# An antibody interface with small nuclear ribonucleoprotein G

A phenylalanine sits in a loop between two strands of small nuclear ribonucleoprotein G from green plants. This aromatic side chain and the surface around it form the site for the antibody Fv examined here. Every structure and binding effect described is a computed prediction, not a measurement.

Target sequence: MSRSGQPPDLKKYMDKQLQIKLNANRLVTGTLRGFDQFMNLVIDNTVEVNGNDKNEIGMVVIRGNSVVTIEALEPVARPQQ

Starting design: VH: QVQLQESGPGLVKPSETLSLTCTVSGFSISDDQWHWVRQAPGKGLEWLGVIPGDGQTLYNTPFTSRLTISVDTSKNQFSLKLSSVTAADTAVYYCARQSGSSIDHWGQGTLVTVSS VL: EIVLTQSPDFQSVTPKEKVTITCRASQSVFFILHWYQQKPDQSPKLLIKHARKLASGIPSRFSGSGSGTDFTLTINSLEAEDAATYYCQQHHDDPWTFGQGTKLEIK

This is the structural model for those sequences.
Amino acid sequence: MSRSGQPPDLKKYMDKQLQIKLNANRLVTGTLRGFDQFMNLVIDNTVEVNGNDKNEIGMVVIRGNSVVTIEALEPVARPQQ
Amino acid sequence: QVQLQESGPGLVKPSETLSLTCTVSGFSISDDQWHWVRQAPGKGLEWLGVIPGDGQTLYNTPFTSRLTISVDTSKNQFSLKLSSVTAADTAVYYCARQSGSSIDHWGQGTLVTVSS
Amino acid sequence: EIVLTQSPDFQSVTPKEKVTITCRASQSVFFILHWYQQKPDQSPKLLIKHARKLASGIPSRFSGSGSGTDFTLTINSLEAEDAATYYCQQHHDDPWTFGQGTKLEIK
């Protein structure tokens, strides 16, 4: 996903397990529960990875300006339309 | 400690431009989203618009032709200009900070009266 | 535009009782719904963020629930200082909208 153009359509990621890379090589995983037009993300069941440590941090908000990449950890195909 | 303070004239004549400034202290304005919200006497809250510190402004639809929100990072301020005001624009005007997904800090509010 | 409709508009309440306020969105806002408290002549104060998370410094008698289109603010044991107007607010999609408000008064 790119932060320089139009924001990606995050609707397809709703309720999916994501891996999110943040600034300063920080990494979190969790389930997408909401987003806004600035790519602020509400993530639940969040685990922050710091080297070999994994910290469960519950429901958090990821500021859009901190997001480097977003990757789905499960299929994101839509049901047939 | 983050503080937001609205400033500007409390009385504006019809057809003129309402101009307010929000001074932010204790935090850099460039990292978050900054809102103007108003409340007519005895009424509910009405969102006017938002400006990120380094991005594109969004305005509420009824105000797109009259409202300008701008930021001055060197002064750590953001501003509102609402042109062609009428008595319907009489309200308490709040500036506010969005940190993440919610507004967590509000200014004290300033009453602006539009009187002919 | 996403319309938020609160219920009730007004409620006269007795201290120590449980109070429930609802907010219904005209379309899904997922978890991007927040609750604010506004006492007379004061600025709004954030109570609940992301539908369910208590904001910093807010007493535990307040709680929020719901997702999608139906949301609830609960005050588990009302105190006199909770007399105020409560607003829900969404920003999943622009424009940002608030509910019309629910005013609580002490009997």
């Amino acid at each position: 996903m790119s932060r320089s153009g139009q924001p990606p359509d995050l609707k397809k990621y709703m309720d999916k397990q994501l891996q999110i890379k943040l600034n300063a090589n920080r990494l979190v995983t969790g389930t997408l529960r909401g987003f806004d037009q600035f790519m602020n993300l509400v993530i639940d069941n969040t685990v922050e990875v710091n080297g070999n440590d994994k910290n469960e941090i519950g429901m958090v908000v990821i500021r859009g300006n901190s997001v480097v990449t977003i990757e789905a950890l499960e299929p994101v195909a839509r049901p047939q339309q | 400690q983050v503080q937001l303070q609205e400033s500007g004239p409390g009385l504006v004549k019809p057809s003129e431009t309402l101009s307010l400034t929000c001074t932010v202290s204790g935090f850099s304005i460039s990292d978050d989203q900054w809102h103007w919200v108003r409340q007519a006497p005895g009424k509910g809250l009405e969102w006017l618009g938002v400006i990120p510190g380094d991005g594109q402004t969004l305005y509420n639809t009824p105000f797109t032709s009259r409202l300008t929100i701008s930021v001055d990072t060197s002064k750590n301020q953001f501003s509102l200009k609402l042109s062609s005001v009428t008595a319907a624009d009489t309200a308490v005007y709040y500036c506010a900070r969005q940190s993440g997904s919610s507004i967590d800090h509000w200014g004290q509010g300033t009453l602006v009266t539009v009187s002919s | 535009e996403i319309v938020l409709t609160q219920s009730p508009d007004f409620q006269s309440v007795t201290p120590k009782e449980k109070v429930t306020i609802t907010c219904r969105a005209s379309q899904s806002v997922f978890f991007i719904l927040h609750w604010y408290q506004q006492k007379p002549d004061q600025s709004p104060k954030l109570l609940i963020k992301h539908a369910r998370k208590l904001a910093s410094g807010i007493p535990s008698r307040f709680s929020g629930s719901g997702s999608g289109t139906d949301f609830t603010l609960t005050i588990n044991s009302l105190e006199a200082e909770d007399a105020a107007t409560y607003y829900c607010q969404q920003h999943h999609d622009d424009p940002w909208t608030f509910g019309q408000g629910t005013k609580l008064e002490i009997k």

Numbering runs sequentially along each chain, and residues without a heavy-chain or light-chain label belong to the target. At the start, the loop phenylalanine, F38, lies against heavy-chain Q33, V50, P52 and L58, while the light chain covers the neighbouring strands.

## The strand face and the F38 loop

The first design changes L to G at heavy-chain position 58 and I to R at light-chain position 32. The modelled interface deteriorates sharply, and no reliable pose emerges. The original leucine rests on Q37 and F38, and the isoleucine on G34, F35 and V42. Glycine probably gives up packing, while arginine brings a long, charged side chain to a nonpolar patch.

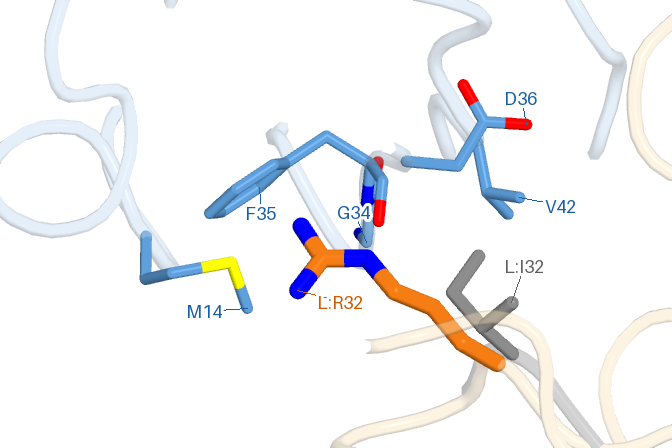
I to R at light-chain position 32 is overlaid on the earlier pose near target G34, F35 and V42, with the old side chain gray, the new one orange and target residues blue. Here and below, any dashes link polar atoms that lie close in one sampled model; the description keeps to bonds found in a majority of the models.

With S to Y at heavy-chain position 99 and W to Y at light-chain position 96, the modelled interface improves, and both edits carry forward. In CDR-H3, tyrosine packs against R63 where serine makes a hydrogen bond. In CDR-L3, a tryptophan that grazes Q37 gives way to a tyrosine resting on F38. Light-chain D93 and D94 gain hydrogen bonds to Q37, although light-chain H91 loses its bond and packing with D36. Either new ring could account for the gain.

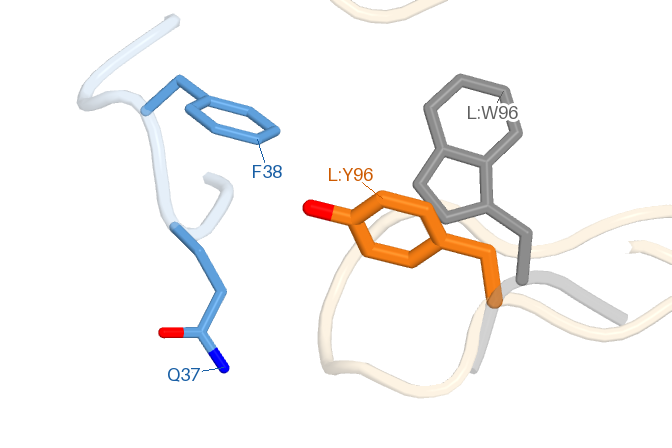
W to Y at light-chain position 96 is shown with target Q37 and F38.

The next design takes H to D at light-chain position 50 and H to T at light-chain position 92. Against the best design so far, the modelled interface deteriorates severely, leaving the pose uncertain. Light-chain H50 covers V42 and V61, an unpromising setting for a carboxylate. Light-chain H92 lies against F35 and hydrogen-bonds to its backbone, which threonine may be too short to do.

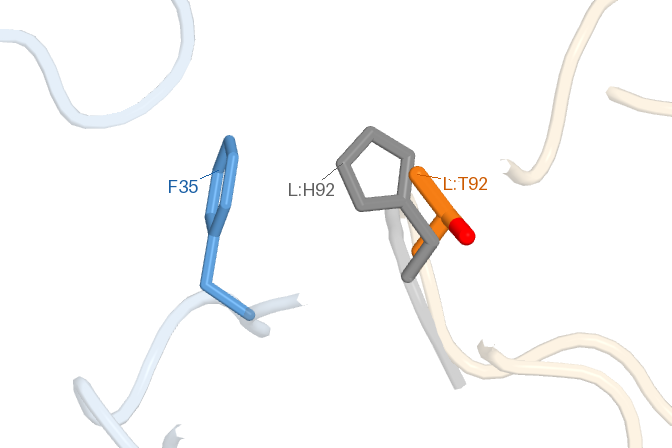
H to T at light-chain position 92 is overlaid on the earlier pose beside target F35.

Changing G to L at heavy-chain position 100 and F to Y at light-chain position 30 makes the modelled interface deteriorate. Leucine keeps the backbone hydrogen bond to N40 and adds packing on V61 and R63. However, heavy-chain Q33 loses its bond to N40 and heavy-chain Y99 leaves R63, suggesting that the added bulk displaces its neighbours. The light-chain ring keeps M14 but loses K11.

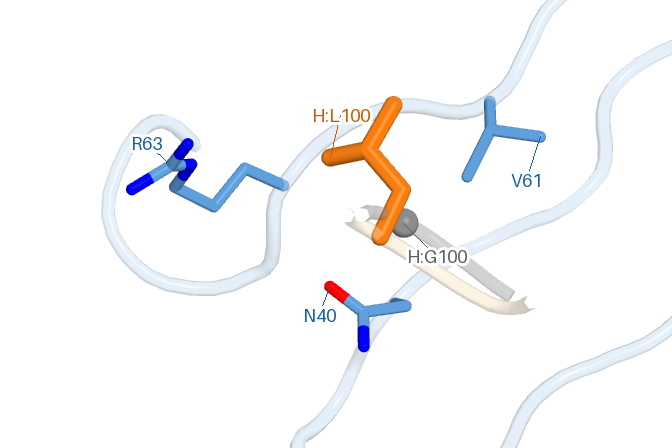
G to L at heavy-chain position 100 appears with target N40, V61 and R63.

When F to S at light-chain position 31 accompanies H to L at light-chain position 50, the modelled interface deteriorates. Serine still touches M59 but lacks phenylalanine's packing on R33 and the backbone-to-backbone hydrogen bond there. Leucine covers V42 and V61 just as histidine does, so the loss at R33 is the likelier cause.

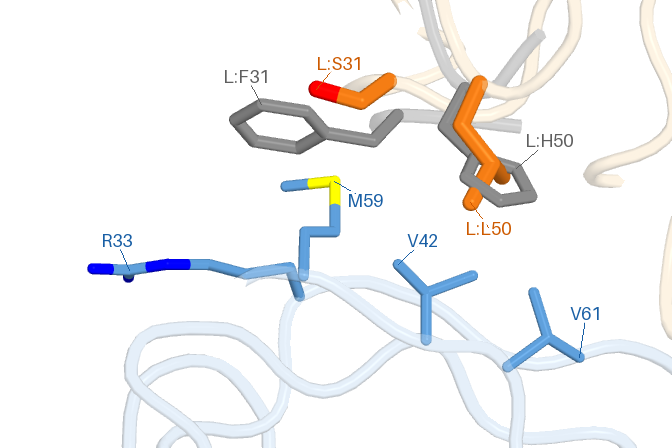
F to S at light-chain position 31 and H to L at position 50 face target R33, V42, M59 and V61.

## CDR-H3 and the light-chain rim

Another design combines Q to Y at heavy-chain position 98 with Y to K at light-chain position 96. The modelled interface deteriorates greatly, with no dependable pose. In the best design so far, the glutamine hydrogen-bonds to D36 and the tyrosine contacts F38. A rigid ring may not fit the glutamine's space, and lysine offers F38 no aromatic face.

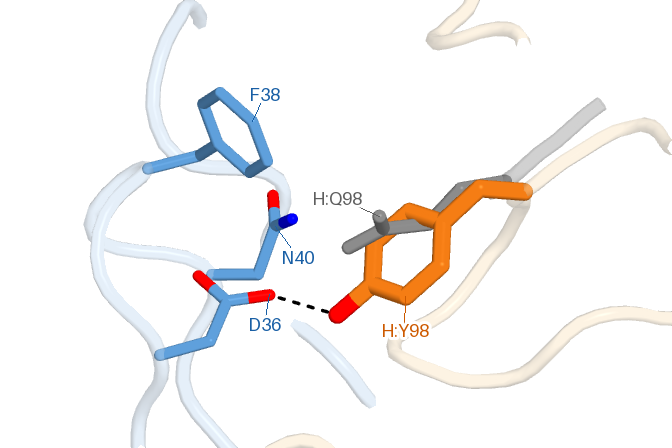
Q to Y at heavy-chain position 98 is drawn with target D36, F38 and N40.

Pairing G to L at heavy-chain position 100 with S to E at heavy-chain position 101 causes the modelled interface to deteriorate steeply, and the antibody cannot be placed reliably. The glycine bonds to N40 through its backbone, and the serine lightly brushes N40, V42 and V61. Glutamate would plausibly bury a charge beside those valines, adding to any crowding from leucine.

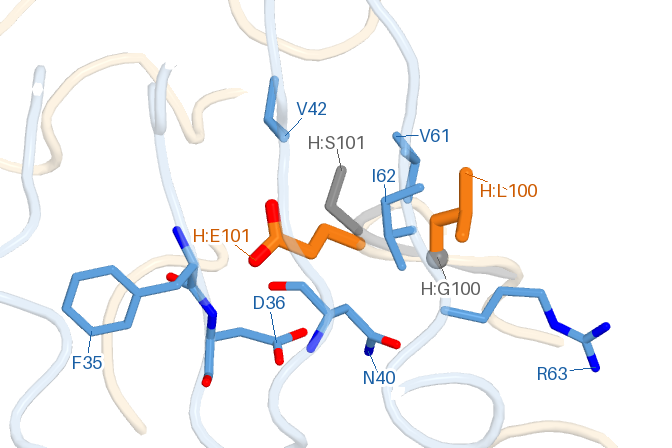
G to L at heavy-chain position 100 and S to E at position 101 are overlaid on the earlier pose near target N40, V42 and V61.

With G to T at heavy-chain position 100 and D to S at light-chain position 93, the modelled interface deteriorates. Threonine preserves the backbone bond to N40 and adds contact with V61, while serine loses aspartate's hydrogen bond to Q37. Every design replacing heavy-chain G100 fares worse, which suggests that the loop needs glycine's size or flexibility, although each also carries a second edit.

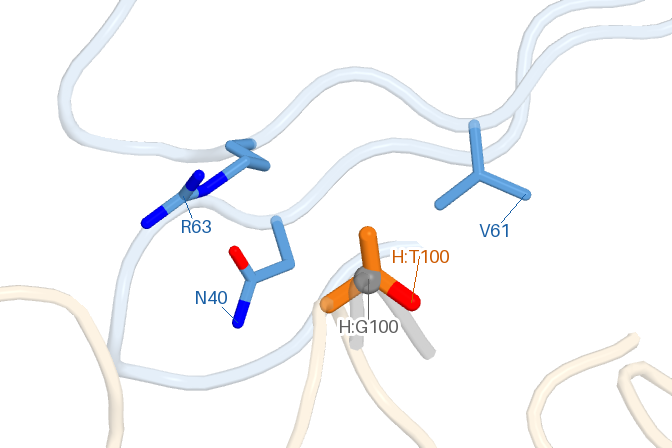
G to T at heavy-chain position 100 is shown among target N40, V61 and R63.

The next edits are F to W at light-chain position 30 and H to N at light-chain position 91. The modelled interface improves, and both join the best design so far. Tryptophan retains M14 but loses K11, while asparagine, like histidine, only skims D36. Elsewhere, heavy-chain L58 gains packing on Q37. These small shifts do not clearly explain the result.

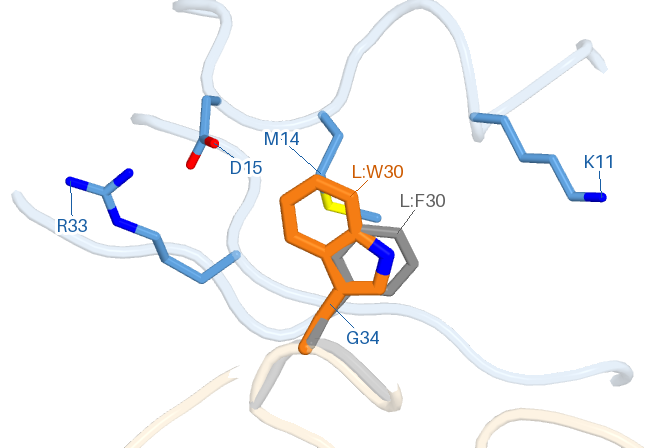
F to W at light-chain position 30 appears beside target K11, M14 and D15.

## The heavy chain around F38, N40 and R63

After D to L at heavy-chain position 32 and P to D at heavy-chain position 52, the modelled interface deteriorates markedly. Leucine touches R63 but cannot replace aspartate's salt bridge, and the new aspartate sets a charge against F38 where proline offers a nonpolar ring. The pose shifts, heavy-chain D31 loses its backbone bonds to R63 and N65, and light-chain Y96 leaves F38. Either mismatch could drive this movement.

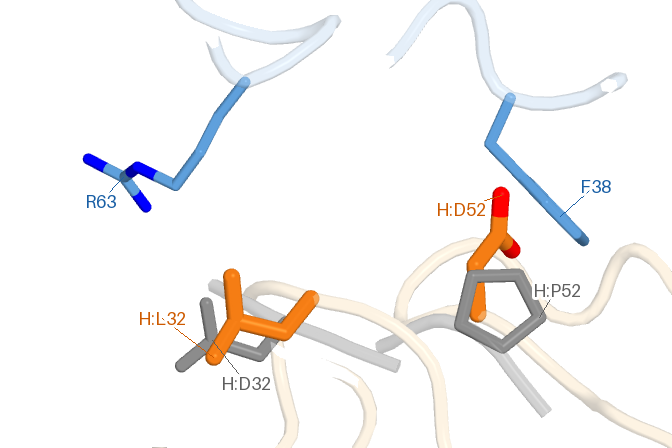
D to L at heavy-chain position 32 and P to D at position 52 are drawn with target R63 and F38.

A design with S to V at heavy-chain position 101 and D to N at light-chain position 94 improves the modelled interface, and both edits are kept. Serine at this stage packs only against V61, whereas valine reaches N40, V42 and V61. Light-chain position 94 has glancing contact with Q37 either way. Better filling of the nonpolar strand surface is the likely benefit, even though light-chain Y96 loses its packing on F38.

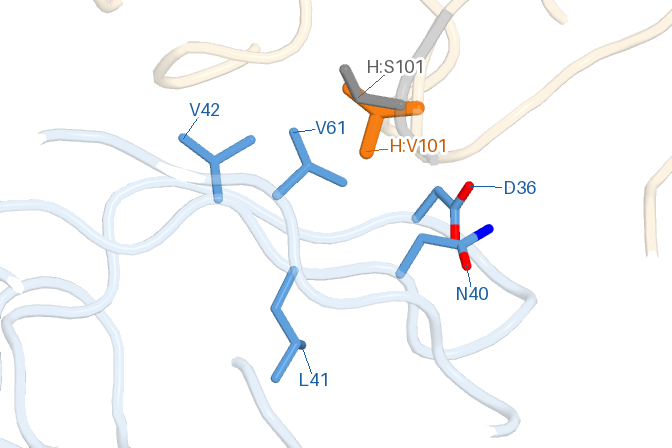
S to V at heavy-chain position 101 faces target N40, V42 and V61.

Next come Q to D at heavy-chain position 33 and the reversal N to D at light-chain position 94. The modelled interface deteriorates sharply. The heavy-chain aspartate keeps glutamine's contacts with F38 and N40 and even forms a salt bridge with R3, but it lies close to the negative D36. Light-chain position 94 still only grazes Q37, to which light-chain H92 gains a backbone bond. Repulsion from D36 may outweigh these additions.

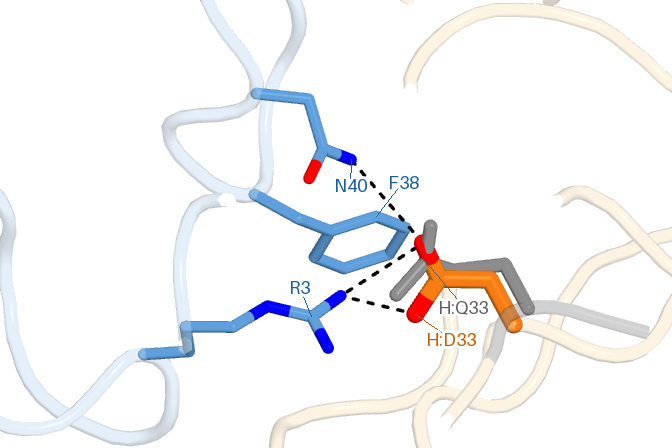
Q to D at heavy-chain position 33 is shown with target R3, F38 and N40.

With V to I at heavy-chain position 50 and Y to K at heavy-chain position 99, the modelled interface deteriorates greatly. Isoleucine meets F38 as valine does. Lysine gives up tyrosine's packing on R63 without finding a stable partner, and heavy-chain D31 loses its backbone bond to N65. A positive side chain is probably ill suited beside arginine, though crowding by isoleucine cannot be excluded.

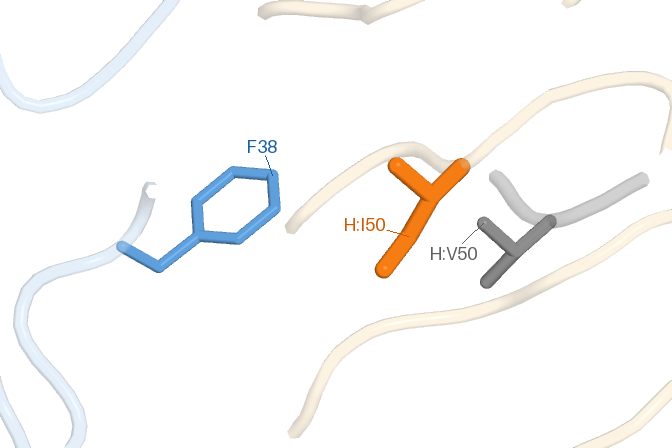
V to I at heavy-chain position 50 appears beside target F38.

## Along the strand from R33 into the loop

Combining L to G at heavy-chain position 58 with H to V at light-chain position 92 makes the modelled interface deteriorate. Glycine loses leucine's packing on Q37 and F38. Valine scarcely reaches F35 and lacks histidine's hydrogen bond to its backbone. Light-chain W30 gains contact with G34 and F35, and light-chain N94 bonds to Q37, but these apparently fail to compensate.

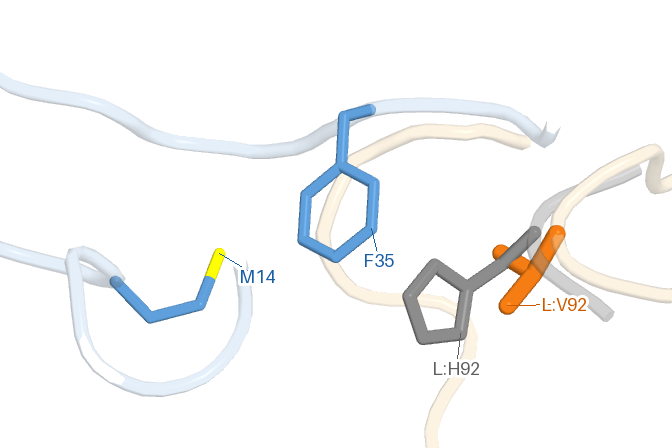
H to V at light-chain position 92 is drawn with target M14 and F35.

When Q to T at heavy-chain position 33 joins Q to H at heavy-chain position 98, the modelled interface deteriorates severely. Threonine stays against F38 but loses the hydrogen bond to N40. Histidine preserves the bond to D36, and light-chain Y96 gains one to Q37. Threonine's shorter reach is a plausible cause, though histidine may also fit less well.

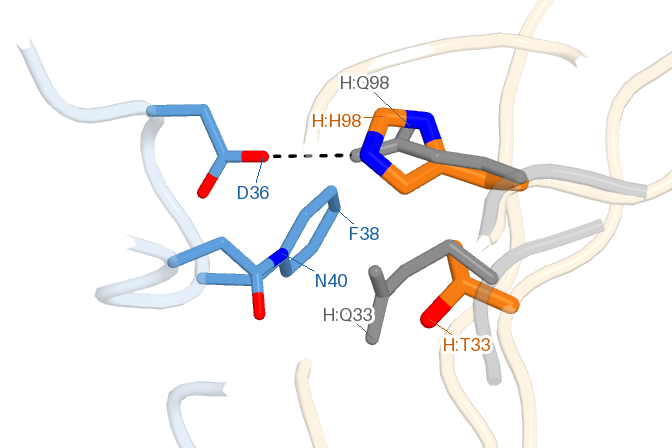
Q to T at heavy-chain position 33 and Q to H at position 98 appear with target D36, F38 and N40.

The edits V to K at heavy-chain position 101 and I to M at light-chain position 32 make the modelled interface deteriorate steeply, and no trustworthy pose results. In the best design so far, valine covers N40, V42 and V61, while isoleucine covers G34, F35 and V42. Lysine would bring length and charge into this patch, and flexible methionine may fit less snugly than branched isoleucine.

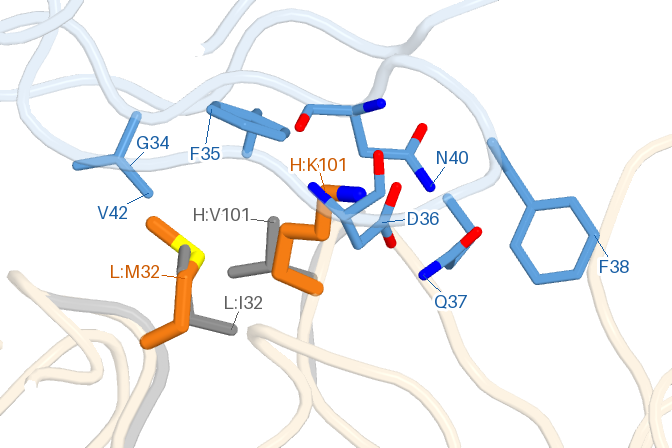
V to K at heavy-chain position 101 and I to M at light-chain position 32 are overlaid on the earlier pose near target G34, F35, N40 and V42.

With D to T at heavy-chain position 31 and F to N at light-chain position 31, the modelled interface deteriorates by a wide margin. Threonine retains the backbone bonds to R63 and N65. Asparagine touches R33 and V42 but loses M59 and the backbone pairing with R33. Serine at this position also loses that pairing, so the phenylalanine ring may help hold the backbone in place.

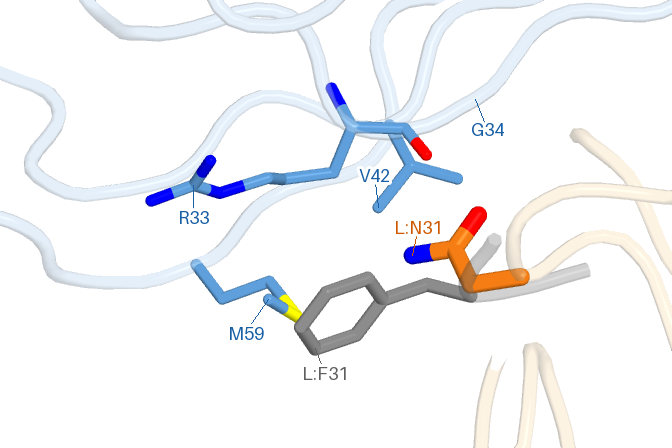
F to N at light-chain position 31 is shown with target R33, V42 and M59.

## The assembled interface

The best design overall carries heavy-chain Y99 and V101 with light-chain W30, N91, N94 and Y96. Its modelled interface improves greatly on the start, and its pose is predicted with confidence. Because these edits enter in pairs, their individual contributions remain unresolved.

Final design: VH: QVQLQESGPGLVKPSETLSLTCTVSGFSISDDQWHWVRQAPGKGLEWLGVIPGDGQTLYNTPFTSRLTISVDTSKNQFSLKLSSVTAADTAVYYCARQYGVSIDHWGQGTLVTVSS VL: EIVLTQSPDFQSVTPKEKVTITCRASQSVWFILHWYQQKPDQSPKLLIKHARKLASGIPSRFSGSGSGTDFTLTINSLEAEDAATYYCQQNHDNPYTFGQGTKLEIK

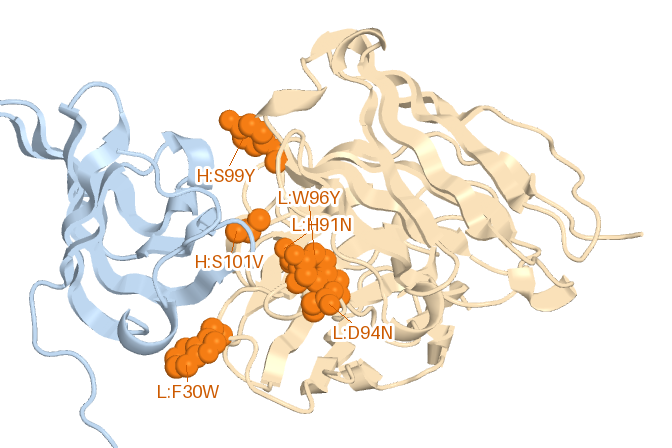
The whole final complex shows the target in pale blue and the binder in pale orange, with side chains that differ from the start as orange spheres.

The predictions favor an uncharged cradle for F38, formed by heavy-chain Q33, V50, P52 and L58. Over the strands, they favor branched nonpolar side chains at heavy-chain position 101 and light-chain position 32, with light-chain H50 alongside. Aromatic rings suit the long side chains at the edges: light-chain F31 on R33 and M59, light-chain W30 on M14, and heavy-chain Y99 on R63.

The preferred polar contacts join heavy-chain D32 to R63, heavy-chain Q33 to N40, heavy-chain Q98 to D36, light-chain H92 to the F35 backbone and light-chain D93 to Q37. The predictions argue against enlarging heavy-chain G100, shortening these hydrogen-bonding side chains, placing charge against F38 or the V42 and V61 patch, and setting like charges beside D36 or R63.